# Reading an antibody interface on a bacterial YCII-related protein

A glutamine in a short helix near the start of the target chain is the most distinctive residue of this site, touched by two of the antibody's heavy-chain loops. The target is a bacterial YCII-related domain-containing protein, and the binder is an antibody Fv. Every structure and binding verdict here comes from computation, not experiment.

Target sequence: MPKFVTIGYGDQEGYDRTPAAIRNAAHAHDAKLRKDGVLMGVAGKPIQVRNHEAARVETTPGPFMRSPLPVAGFAIIEAADMAEAIAMVSQTPCAVAHGVVEVWPLEQP

Starting design: VH: QVQLQQPGAELVKPGASVKLSCKASGYIFTLWSIHWVKQRPGRGLEWIGRISGNSGVTKYNEKFKSKATLTVDKPSSTAYMQLSSLTSEDSAVYYCARIDGLLNPGIQYWGQGTTLTVSS VL: QAVVTQESALTTSPGETVTLTCRSSTGAITDDDEVNWVQEKPDHLFTGLIGGTTNRVPGVPARFSGSLIGDKAALTITGAQTEDEAIYFCALFVDETWVFGGGTKLTVL

Backbone model:
Amino acid sequence: MPKFVTIGYGDQEGYDRTPAAIRNAAHAHDAKLRKDGVLMGVAGKPIQVRNHEAARVETTPGPFMRSPLPVAGFAIIEAADMAEAIAMVSQTPCAVAHGVVEVWPLEQP
Amino acid sequence: QVQLQQPGAELVKPGASVKLSCKASGYIFTLWSIHWVKQRPGRGLEWIGRISGNSGVTKYNEKFKSKATLTVDKPSSTAYMQLSSLTSEDSAVYYCARIDGLLNPGIQYWGQGTTLTVSS
Amino acid sequence: QAVVTQESALTTSPGETVTLTCRSSTGAITDDDEVNWVQEKPDHLFTGLIGGTTNRVPGVPARFSGSLIGDKAALTITGAQTEDEAIYFCALFVDETWVFGGGTKLTVL
């Protein structure tokens, strides 16, 4: 079954502006996904790593990509196609609470 | 470890202003909001407002709109609350808190509180 | 303007079950609402117990549970212990704000 990597962008302010009923439904949806074994997690603090030409490992705190909203979380989901993947993520907290979810097909080389 | 660090005490005169600080560590400051809460003996807790660590957008309890001003400094991961035109009614313990919801509903992290005394 | 009302004081004994309640002046508290419970112990020590009305915070003892009972939110301590002597606040999410109850002083004798 095809896999998709999802990247949730959002902040607490967007969540705080969202009606409680909508937030509660989103968390119930996430709980169902976790119960079904979906790998999902909260984003920790990122570190950039460089080791150009294998010469020396260098690190820089913070994300490499820039966005108006911080990365809040990640998941790896299984869906028959992109349409099903979109339907699954459209009900998550970042999607409903003034955030964004990017859905990336996880392709095999 | 998530920590919210506040000064233990502030002593100020009536009519002055004070700026209370809340230094955050152990988490991604821009993901979360900081809430401010007032506690006076025998009067429970009063929610003052919140401010986004990302955008600086605020929401205030109407009771405190003319009293409190919330700001953030992203580089230092510090939230501030300025209280103006201080009176004895402003003497209280003031907490900053991170109240989770987006990712982990129910988790809360509280500072130890700053005891503000307004006295001549 | 929502007013959140709690019992001012309750007394229980070790091993007993005690229920604290949280009522809104604006109507029944339902699945469409969000209530948090927080414990205050001496020297301003605040610990979150319950979020989203029913979700026990990880690390909180299993004797603490949150529920809806009739038109109120409730915090139940099943098998109270002497260390549970504290002040318990509920907070109701209202229109992007939080409204705290007056707090319940629980005495365990």
């Amino acid at each position: 079954m095809p896999k998709f990597v999802t990247i949730g962008y959002g902040d607490q302010e967007g969540y705080d502006r969202t009606p409680a009923a909508i937030r509660n439904a989103a968390h119930a949806h996430d709980a169902k996904l976790r119960k079904d074994g979906v790998l999902m997690g909260v984003a920790g603090k990122p570190i950039q790593v460089r080791n150009h030409e294998a010469a020396r490992v260098e690190t820089t705190p913070g994300p490499f990509m820039r966005s108006p909203l911080p990365v809040a979380g990640f998941a790896i989901i299984e869906a028959a196609d992109m349409a099903e993947a979109i339907a699954m993520v459209s009900q998550t907290p970042c999607a409903v609470a003034h955030g964004v979810v990017e859905v990336w097909p996880l392709e095999q080389p | 470890q998530v920590q919210l660090q506040q000064p233990g005490a502030e002593l100020v005169k009536p009519g002055a202003s004070v700026k209370l600080s809340c230094k955050a560590s152990g988490y991604i400051f821009t993901l979360w909001s900081i809430h401010w809460v007032k506690q006076r003996p025998g009067r429970g807790l009063e929610w003052i407002g919140r401010i986004s660590g990302n955008s600086g957008v605020t929401k205030y309890n109407e009771k405190f709109k003319s009293k409190a001003t919330l700001t953030v400094d992203k580089p230092s991961s510090t939230a501030y609350m300025q209280l103006s035109s201080l009176t004895s009614e402003d003497s209280a313990v003031y907490y900053c808190a991170r109240i989770d919801g987006l990712l982990n509903p129910g988790i809360q992290y509280w500072g130890q509180g700053t005891t503000l005394t307004v006295s001549s | 303007q929502a007013v959140v009302t709690q019992e001012s004081a309750l007394t229980t004994s070790p091993g007993e079950t005690v229920t604290l309640t949280c009522r809104s002046s604006t109507g029944a508290i339902t699945d469409d609402d969000e209530v948090n419970w927080v414990q205050e112990k001496p020297d301003h020590l605040f610990t979150g117990l319950i979020g989203g009305t029913t979700n026990r915070v990880p690390g909180v003892p299993a004797r603490f549970s949150g529920s809806l009972i009739g038109d109120k939110a409730a915090l139940t301590i099943t098998g109270a212990q002497t260390e549970d002597e504290a002040i318990y606040f509920c907070a109701l999410f209202v229109d992007e704000t939080w409204v705290f109850g007056g707090g319940t002083k629980l005495t365990v004798l």

The prefixes H: and L: mark the binder's heavy and light chains, each numbered sequentially rather than by an antibody scheme. Unprefixed residues, such as that glutamine, Gln12, belong to the target. Each mutant is compared with the parent, the best design so far.

## 1. H:G101R

Problem: Does H:G101R strengthen or weaken the complex?

Solution: It weakens the predicted complex greatly. H:Gly101, in CDR-H3, only grazes Gln12, Tyr15 and His27. With arginine there, no reliable binding pose emerges, perhaps because a long side chain does not fit. The parent stays.

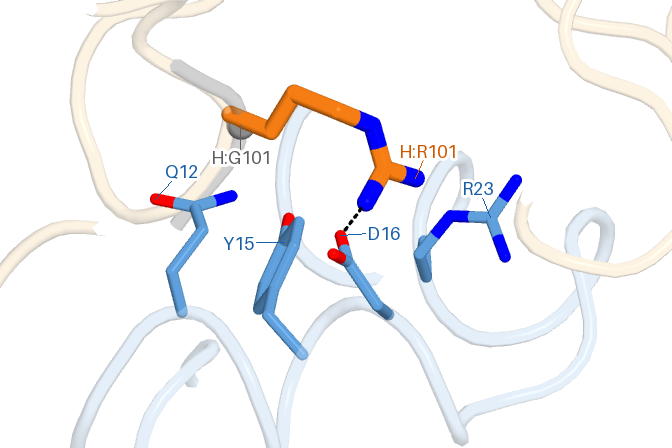
H:G101R near Gln12, Tyr15, Asp16 and Arg23, with the old side chain gray, the new one orange and target residues blue. Each close-up shows one of several predicted models, with close polar atoms joined by dashes; a bond that most other predictions lack is treated as absent in the text.

## 2. H:G101L

Problem: Is binding preserved in the H:G101L mutant?

Solution: No, predicted binding is sharply reduced. Glycine's light touch on the target again gives way to an uncertain pose. Leucine is neutral, so charge alone is unlikely to be the trouble here. The change is dropped.

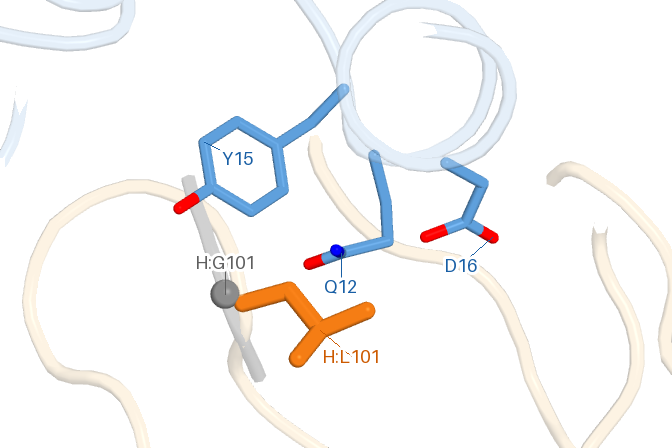
H:G101L near Gln12, Tyr15 and Asp16.

## 3. H:G101M

Problem: Would H:G101M help or hurt the interaction?

Solution: Hurt, and badly, by prediction. Even flexible, unbranched methionine leaves the complex without a dependable model. The loop may need glycine's small size, or a backbone shape that other residues adopt poorly. Glycine stays.

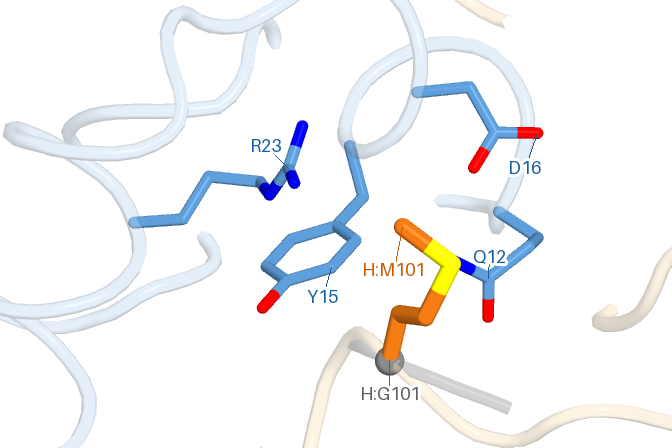
H:G101M near Gln12, Tyr15, Asp16 and Arg23.

## 4. H:L102W

Problem: Is binding better after H:L102W, or not?

Solution: Better, yes, as modelled. In CDR-H3, H:Leu102 rests against Gly10, Asp11 and Tyr15, with a backbone hydrogen bond to Gln12. Tryptophan gives up that bond but keeps the packing and extends it to Gln12, Pro93 and Cys94. H:Ser33 and H:Ile99 also gain backbone hydrogen bonds to Gln12. The broad indole ring seems to fill space that leucine leaves empty. This mutant becomes the parent.

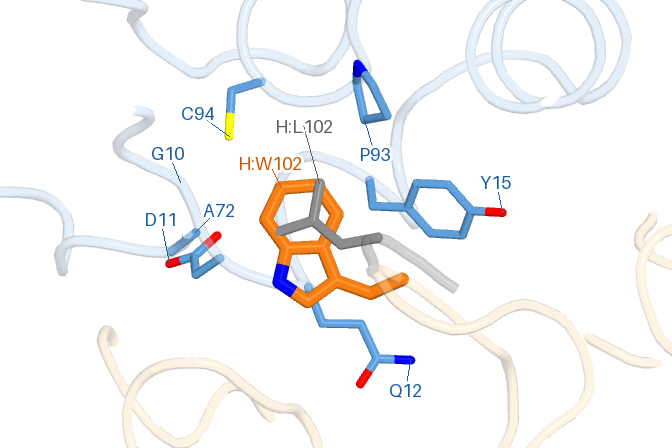
H:L102W among Gly10, Asp11, Gln12, Tyr15, Pro93 and Cys94.

## 5. H:G101R

Problem: Should H:G101R go into affinity maturation, now that H:Trp102 is next door?

Solution: No; it seems to undermine predicted binding severely. Glycine here just brushes Tyr15 and His27, and arginine once more yields no trustworthy pose. The new neighbour apparently makes no room for it, and the parent stands.

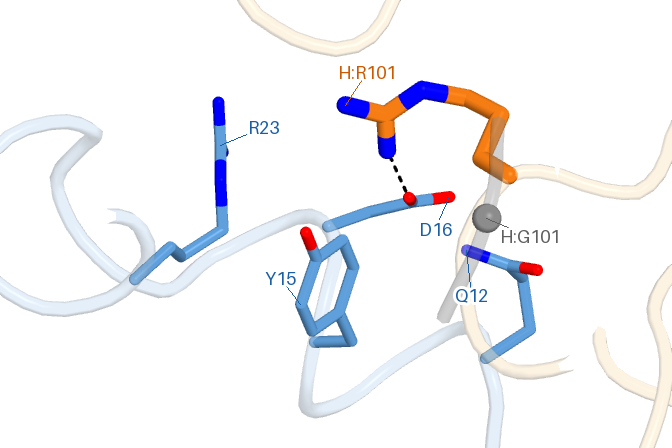
H:G101R beside Gln12, Tyr15, Asp16 and Arg23.

## 6. H:I28Y

Problem: Does H:I28Y strengthen or weaken the complex?

Solution: It strengthens it in the model. H:Ile28, in CDR-H1, lies on the target loop at Gly44 and Lys45. Tyrosine covers both and reaches Pro46 and Pro70, and aromatic rings often sit well against prolines. H:Thr30 and H:Asn54 also settle onto Pro70, while H:Trp102 gains a backbone hydrogen bond to His27. The benefit may come from the ring or from this wider adjustment. The change joins H:L102W in the parent.

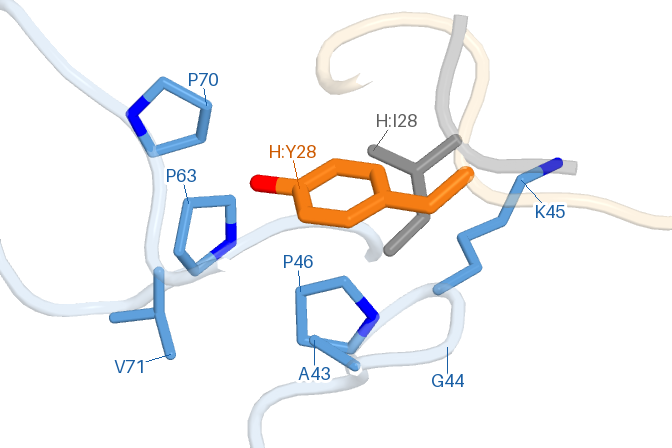
H:I28Y against Gly44, Lys45, Pro46 and Pro70.

## 7. H:G101R

Problem: Is binding preserved when H:G101R is added to the parent carrying H:Tyr28?

Solution: No, computed binding falls steeply. In this parent, the glycine backbone hydrogen-bonds to Tyr15 and His27. Arginine keeps the Tyr15 bond, leans on Tyr15 and Arg23 and forms a salt bridge with Asp16, but it loses His27 and puts positive charge beside Arg23.

Elsewhere, H:Ser55 gains a hydrogen bond to Glu13, while H:Ser33 loses its hold on Gln12 and H:Arg50 its packing on Asp16. Making room for the side chain probably costs more than the new contacts repay. The mutant is set aside.

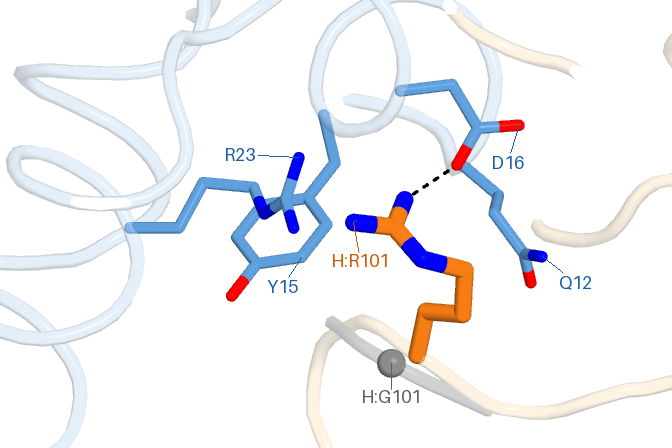
H:G101R among Gln12, Tyr15, Asp16 and Arg23.

## 8. H:L31F

Problem: Would H:L31F help or hurt the interaction?

Solution: Hurt, the prediction says. H:Leu31, in CDR-H1, nestles against Ala43, Pro70 and Ala72 and bonds backbone to backbone with Gln12. Phenylalanine keeps that bond and Ala72, but trades Ala43 and Pro70 for Gly10, Asp11, Gln12 and Val42.

H:Arg50 gains a salt bridge with Glu13 and H:Trp102 touches Pro93. However, H:Asn54 leaves Pro70, and the backbone hydrogen bonds from H:Ser33 and H:Ile99 to Gln12 disappear. The larger ring seems to unsettle the fit around Gln12, so leucine stays.

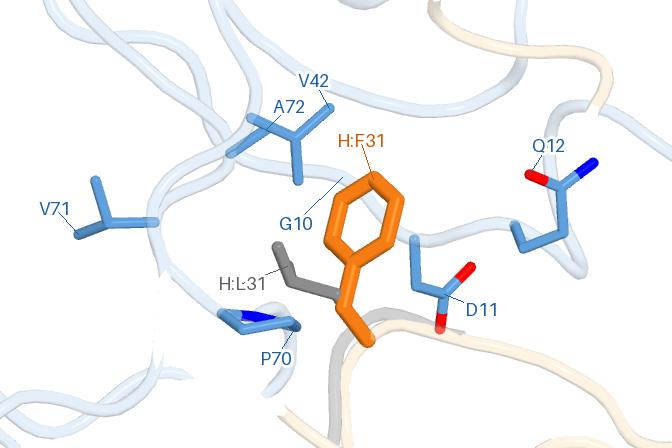
H:L31F near Gly10, Asp11, Gln12, Val42, Pro70 and Ala72.

## 9. H:D100G

Problem: Is binding better after H:D100G, or not?

Solution: Yes, it is predicted to be better. Aspartate and glycine at this CDR-H3 position both make only glancing contact with Gln12. Elsewhere, H:Tyr28 gains Ala43 and H:Trp102 gains Pro93, while H:Trp32 leaves Gln12, L:Phe93 leaves Asp16 and H:Gly101 loses its hydrogen bond to Tyr15.

These mixed contacts do not explain the gain. Glycine may let the loop relax, or shedding a negative charge may suit a site containing Asp11, Glu13 and Asp16. The change is carried forward with H:I28Y and H:L102W.

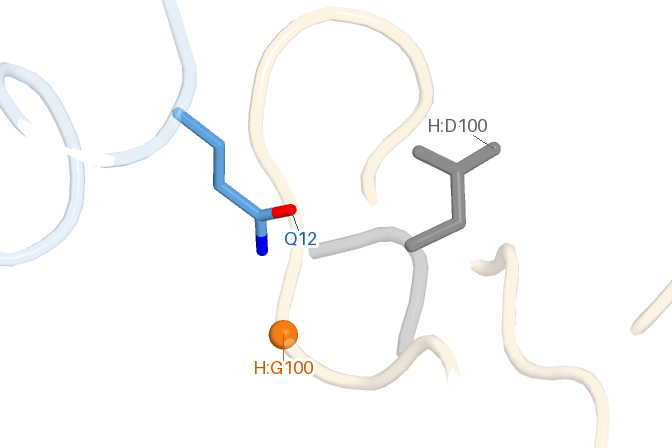
H:D100G near Gln12, with the old binder laid onto the new pose.

## 10. H:G101R

Problem: Should H:G101R go into affinity maturation alongside H:Gly100?

Solution: No; predicted binding suffers heavily. Where glycine skims Gln12 and Tyr15, arginine presses on both and pairs with Asp16, again close to the like charge of Arg23. L:Phe93 and L:Glu96 gain contact with Asp16, but H:Tyr28 and H:Leu31 lose Ala43, and H:Leu31 loses its backbone bond to Gln12. The added bulk appears to dislodge CDR-H1. The parent is kept.

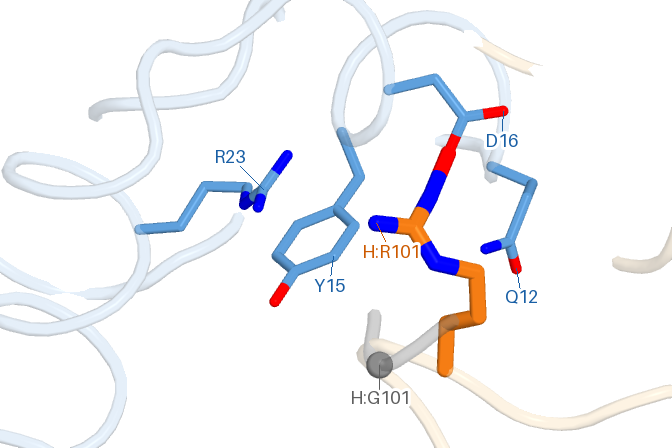
H:G101R with Gln12, Tyr15, Asp16 and Arg23.

## 11. L:F93N

Problem: Does L:F93N strengthen or weaken the complex?

Solution: It weakens the modelled complex. L:Phe93, in CDR-L3, lies against Arg23, whereas asparagine hardly reaches it. An aromatic face suits arginine's flat, charged tip and hydrocarbon stem, and a short amide probably cannot replace that surface. Phenylalanine is retained.

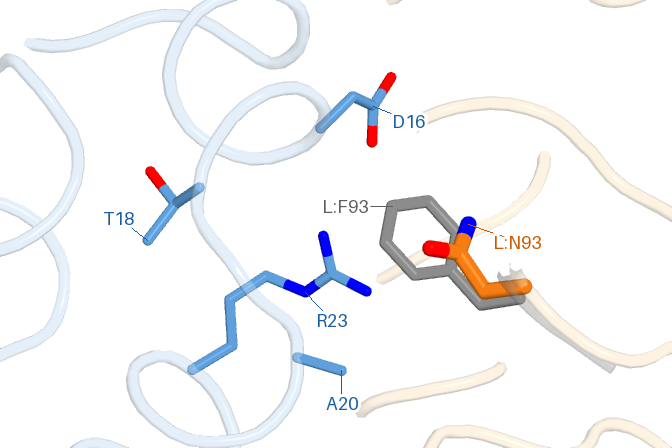
L:F93N near Asp16, Thr18, Ala20 and Arg23.

## 12. H:T30F

Problem: Is binding preserved in the H:T30F mutant?

Solution: No, it is expected to be reduced. H:Thr30, in CDR-H1, sits against Pro70. Phenylalanine is larger yet only grazes Pro70 and Asp11, and H:Leu103 loses contact with Ala72. The ring seems unable to use the spot that compact threonine fills. The change is dropped.

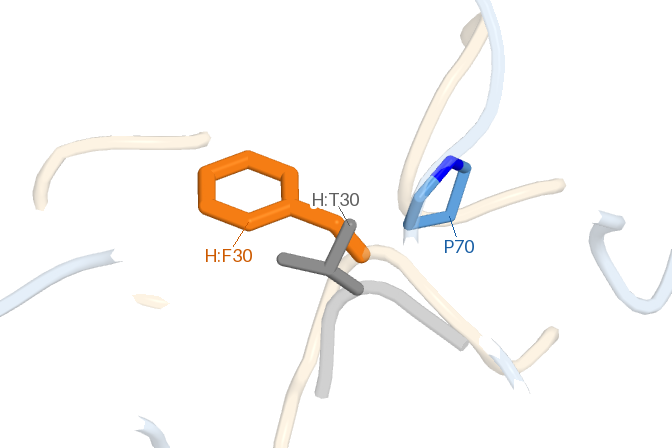
H:T30F beside Pro70.

## 13. H:Y28T

Problem: Would H:Y28T help or hurt the interaction?

Solution: Neither, really; predicted binding is about the same. Tyrosine spans Ala43 through Pro46 and Pro70, while threonine just skims Ala43, Gly44 and Lys45. H:Thr30 also loses Pro70, H:Leu31 loses Ala43 and H:Trp102 loses Pro93.

The contacts do not explain why this costs so little. Although tyrosine outdoes isoleucine in mutant 6, its ring appears dispensable in this parent. With no clear gain from threonine, tyrosine stays.

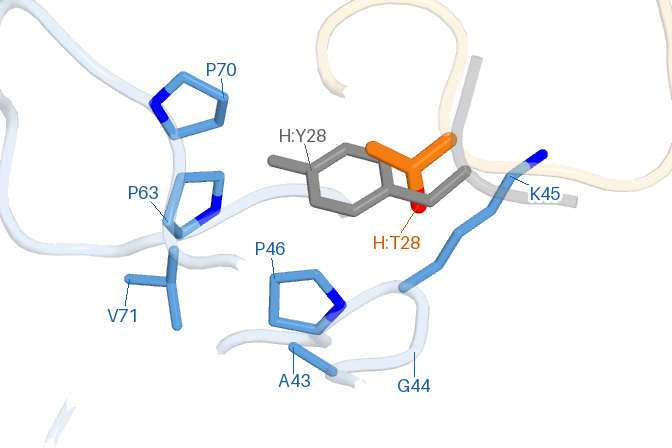
H:Y28T near Ala43, Gly44, Lys45, Pro46 and Pro70.

## 14. L:D32E

Problem: Is binding better after L:D32E, or not?

Solution: Not better; the prediction is essentially unchanged. In CDR-L1, aspartate and glutamate both rest on Ala21 and bond with it backbone to backbone. That bond should depend little on side-chain length, and the charge is the same. The parent remains.

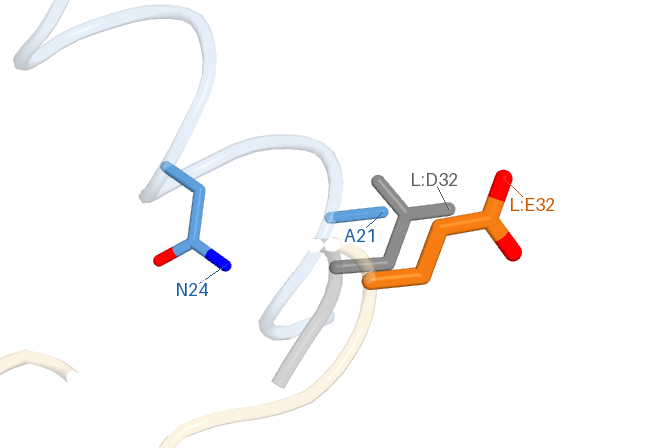
L:D32E near Ala21 and Asn24.

## 15. L:E34F

Problem: Should L:E34F go into affinity maturation?

Solution: No; it seems to undermine computed binding drastically. L:Glu34, in CDR-L1, forms a salt bridge with Arg23, and with phenylalanine no credible pose is found. The lost charge pair is a likely cause, although the ring's bulk could also contribute. Glutamate is kept.

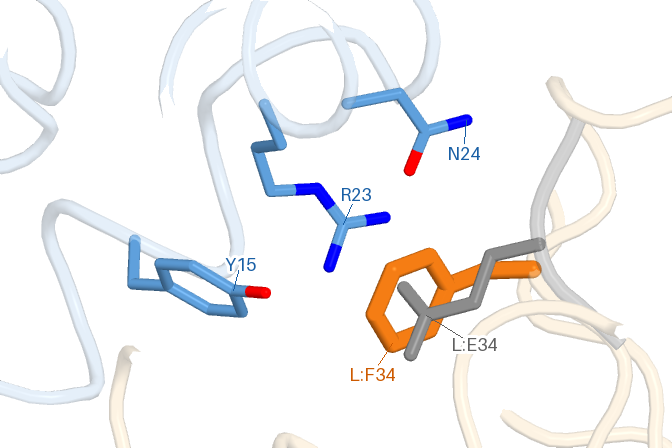
L:E34F near Tyr15, Arg23 and Asn24.

## 16. H:W102L

Problem: Does H:W102L strengthen or weaken the complex in the current parent?

Solution: It weakens it, by prediction. Tryptophan now packs against Gly10, Asp11, Gln12, Tyr15, Ala72 and Pro93, with backbone hydrogen bonds to Tyr15 and His27. Leucine retreats to Gly10, Asp11 and Tyr15, plus a backbone bond to Gln12.

H:Gly101 takes over the bonds to Tyr15 and His27, and H:Trp32 regains Gln12, but H:Tyr28 loses Ala43 and H:Leu31 loses both Ala43 and Pro70. As in mutant 4, the larger ring seems to fill this space better. Tryptophan stays.

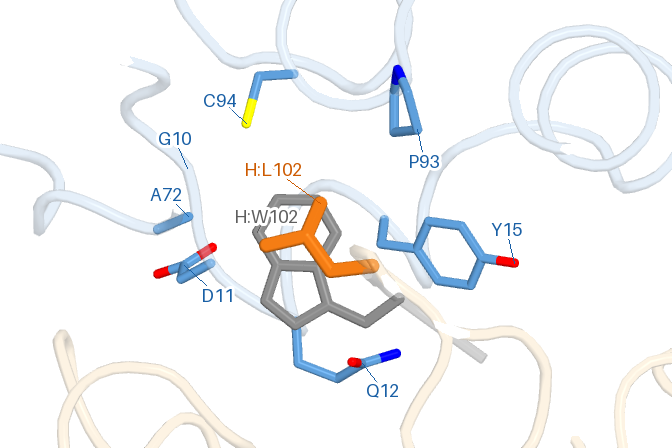
H:W102L among Gly10, Asp11, Gln12, Tyr15, Ala72 and Pro93.

## 17. L:D33H

Problem: Is binding preserved in the L:D33H mutant?

Solution: Yes, predicted binding is essentially preserved. Aspartate and histidine at this CDR-L1 position make the same backbone hydrogen bond to Asn24, which suggests that the negative charge matters little here. The parent is unchanged.

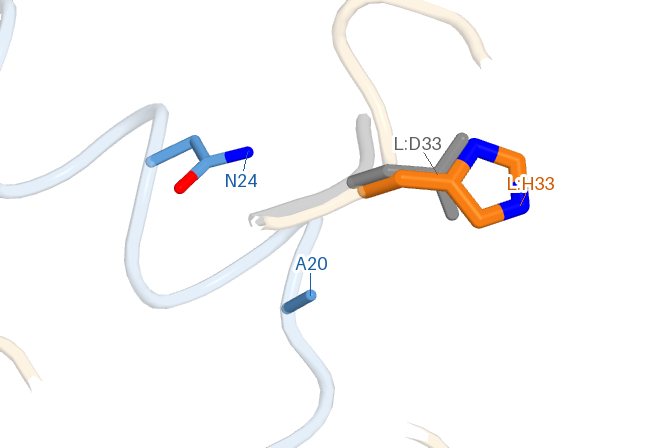
L:D33H near Ala20 and Asn24.

## What this target wants from a binder

The best design carries H:I28Y, H:D100G and H:L102W. It is predicted to bind far better than the start, with a confidently modelled interface.

Final design: VH: QVQLQQPGAELVKPGASVKLSCKASGYYFTLWSIHWVKQRPGRGLEWIGRISGNSGVTKYNEKFKSKATLTVDKPSSTAYMQLSSLTSEDSAVYYCARIGGWLNPGIQYWGQGTTLTVSS VL: QAVVTQESALTTSPGETVTLTCRSSTGAITDDDEVNWVQEKPDHLFTGLIGGTTNRVPGVPARFSGSLIGDKAALTITGAQTEDEAIYFCALFVDETWVFGGGTKLTVL

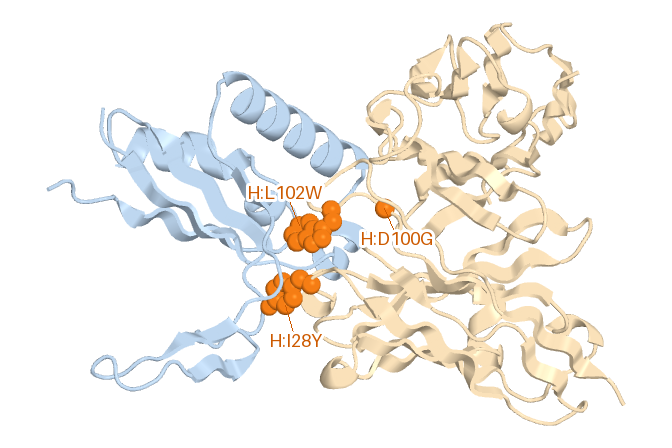
The final complex, with the target pale blue, the binder pale orange and side chains that differ from the start as orange spheres.

At the centre, the predictions favor a large aromatic at H:102, reaching from Gly10 and Tyr15 to Pro93, preceded by glycines at H:100 and H:101. Gln12 is held by backbone hydrogen bonds involving H:Leu31, H:Ser33 and H:Ile99. Near Pro70, they favor compact threonine at H:30 and leucine at H:31. Tyrosine at H:28 does better than isoleucine, though threonine serves about as well in the final design.

On the light-chain side, the models favor meeting Arg23 with an acid at L:34 and an aromatic at L:93. L:32 and L:33 hydrogen-bond through the backbone and tolerate the changes tried. H:Arg50 pairs with Asp16 and H:Asn54 hydrogen-bonds to Asp11, but neither is tested by mutation.

The predictions argue against bulky side chains at H:101, even one that offers a salt bridge, against phenylalanine at H:30 or H:31, and against removing either of Arg23's partners.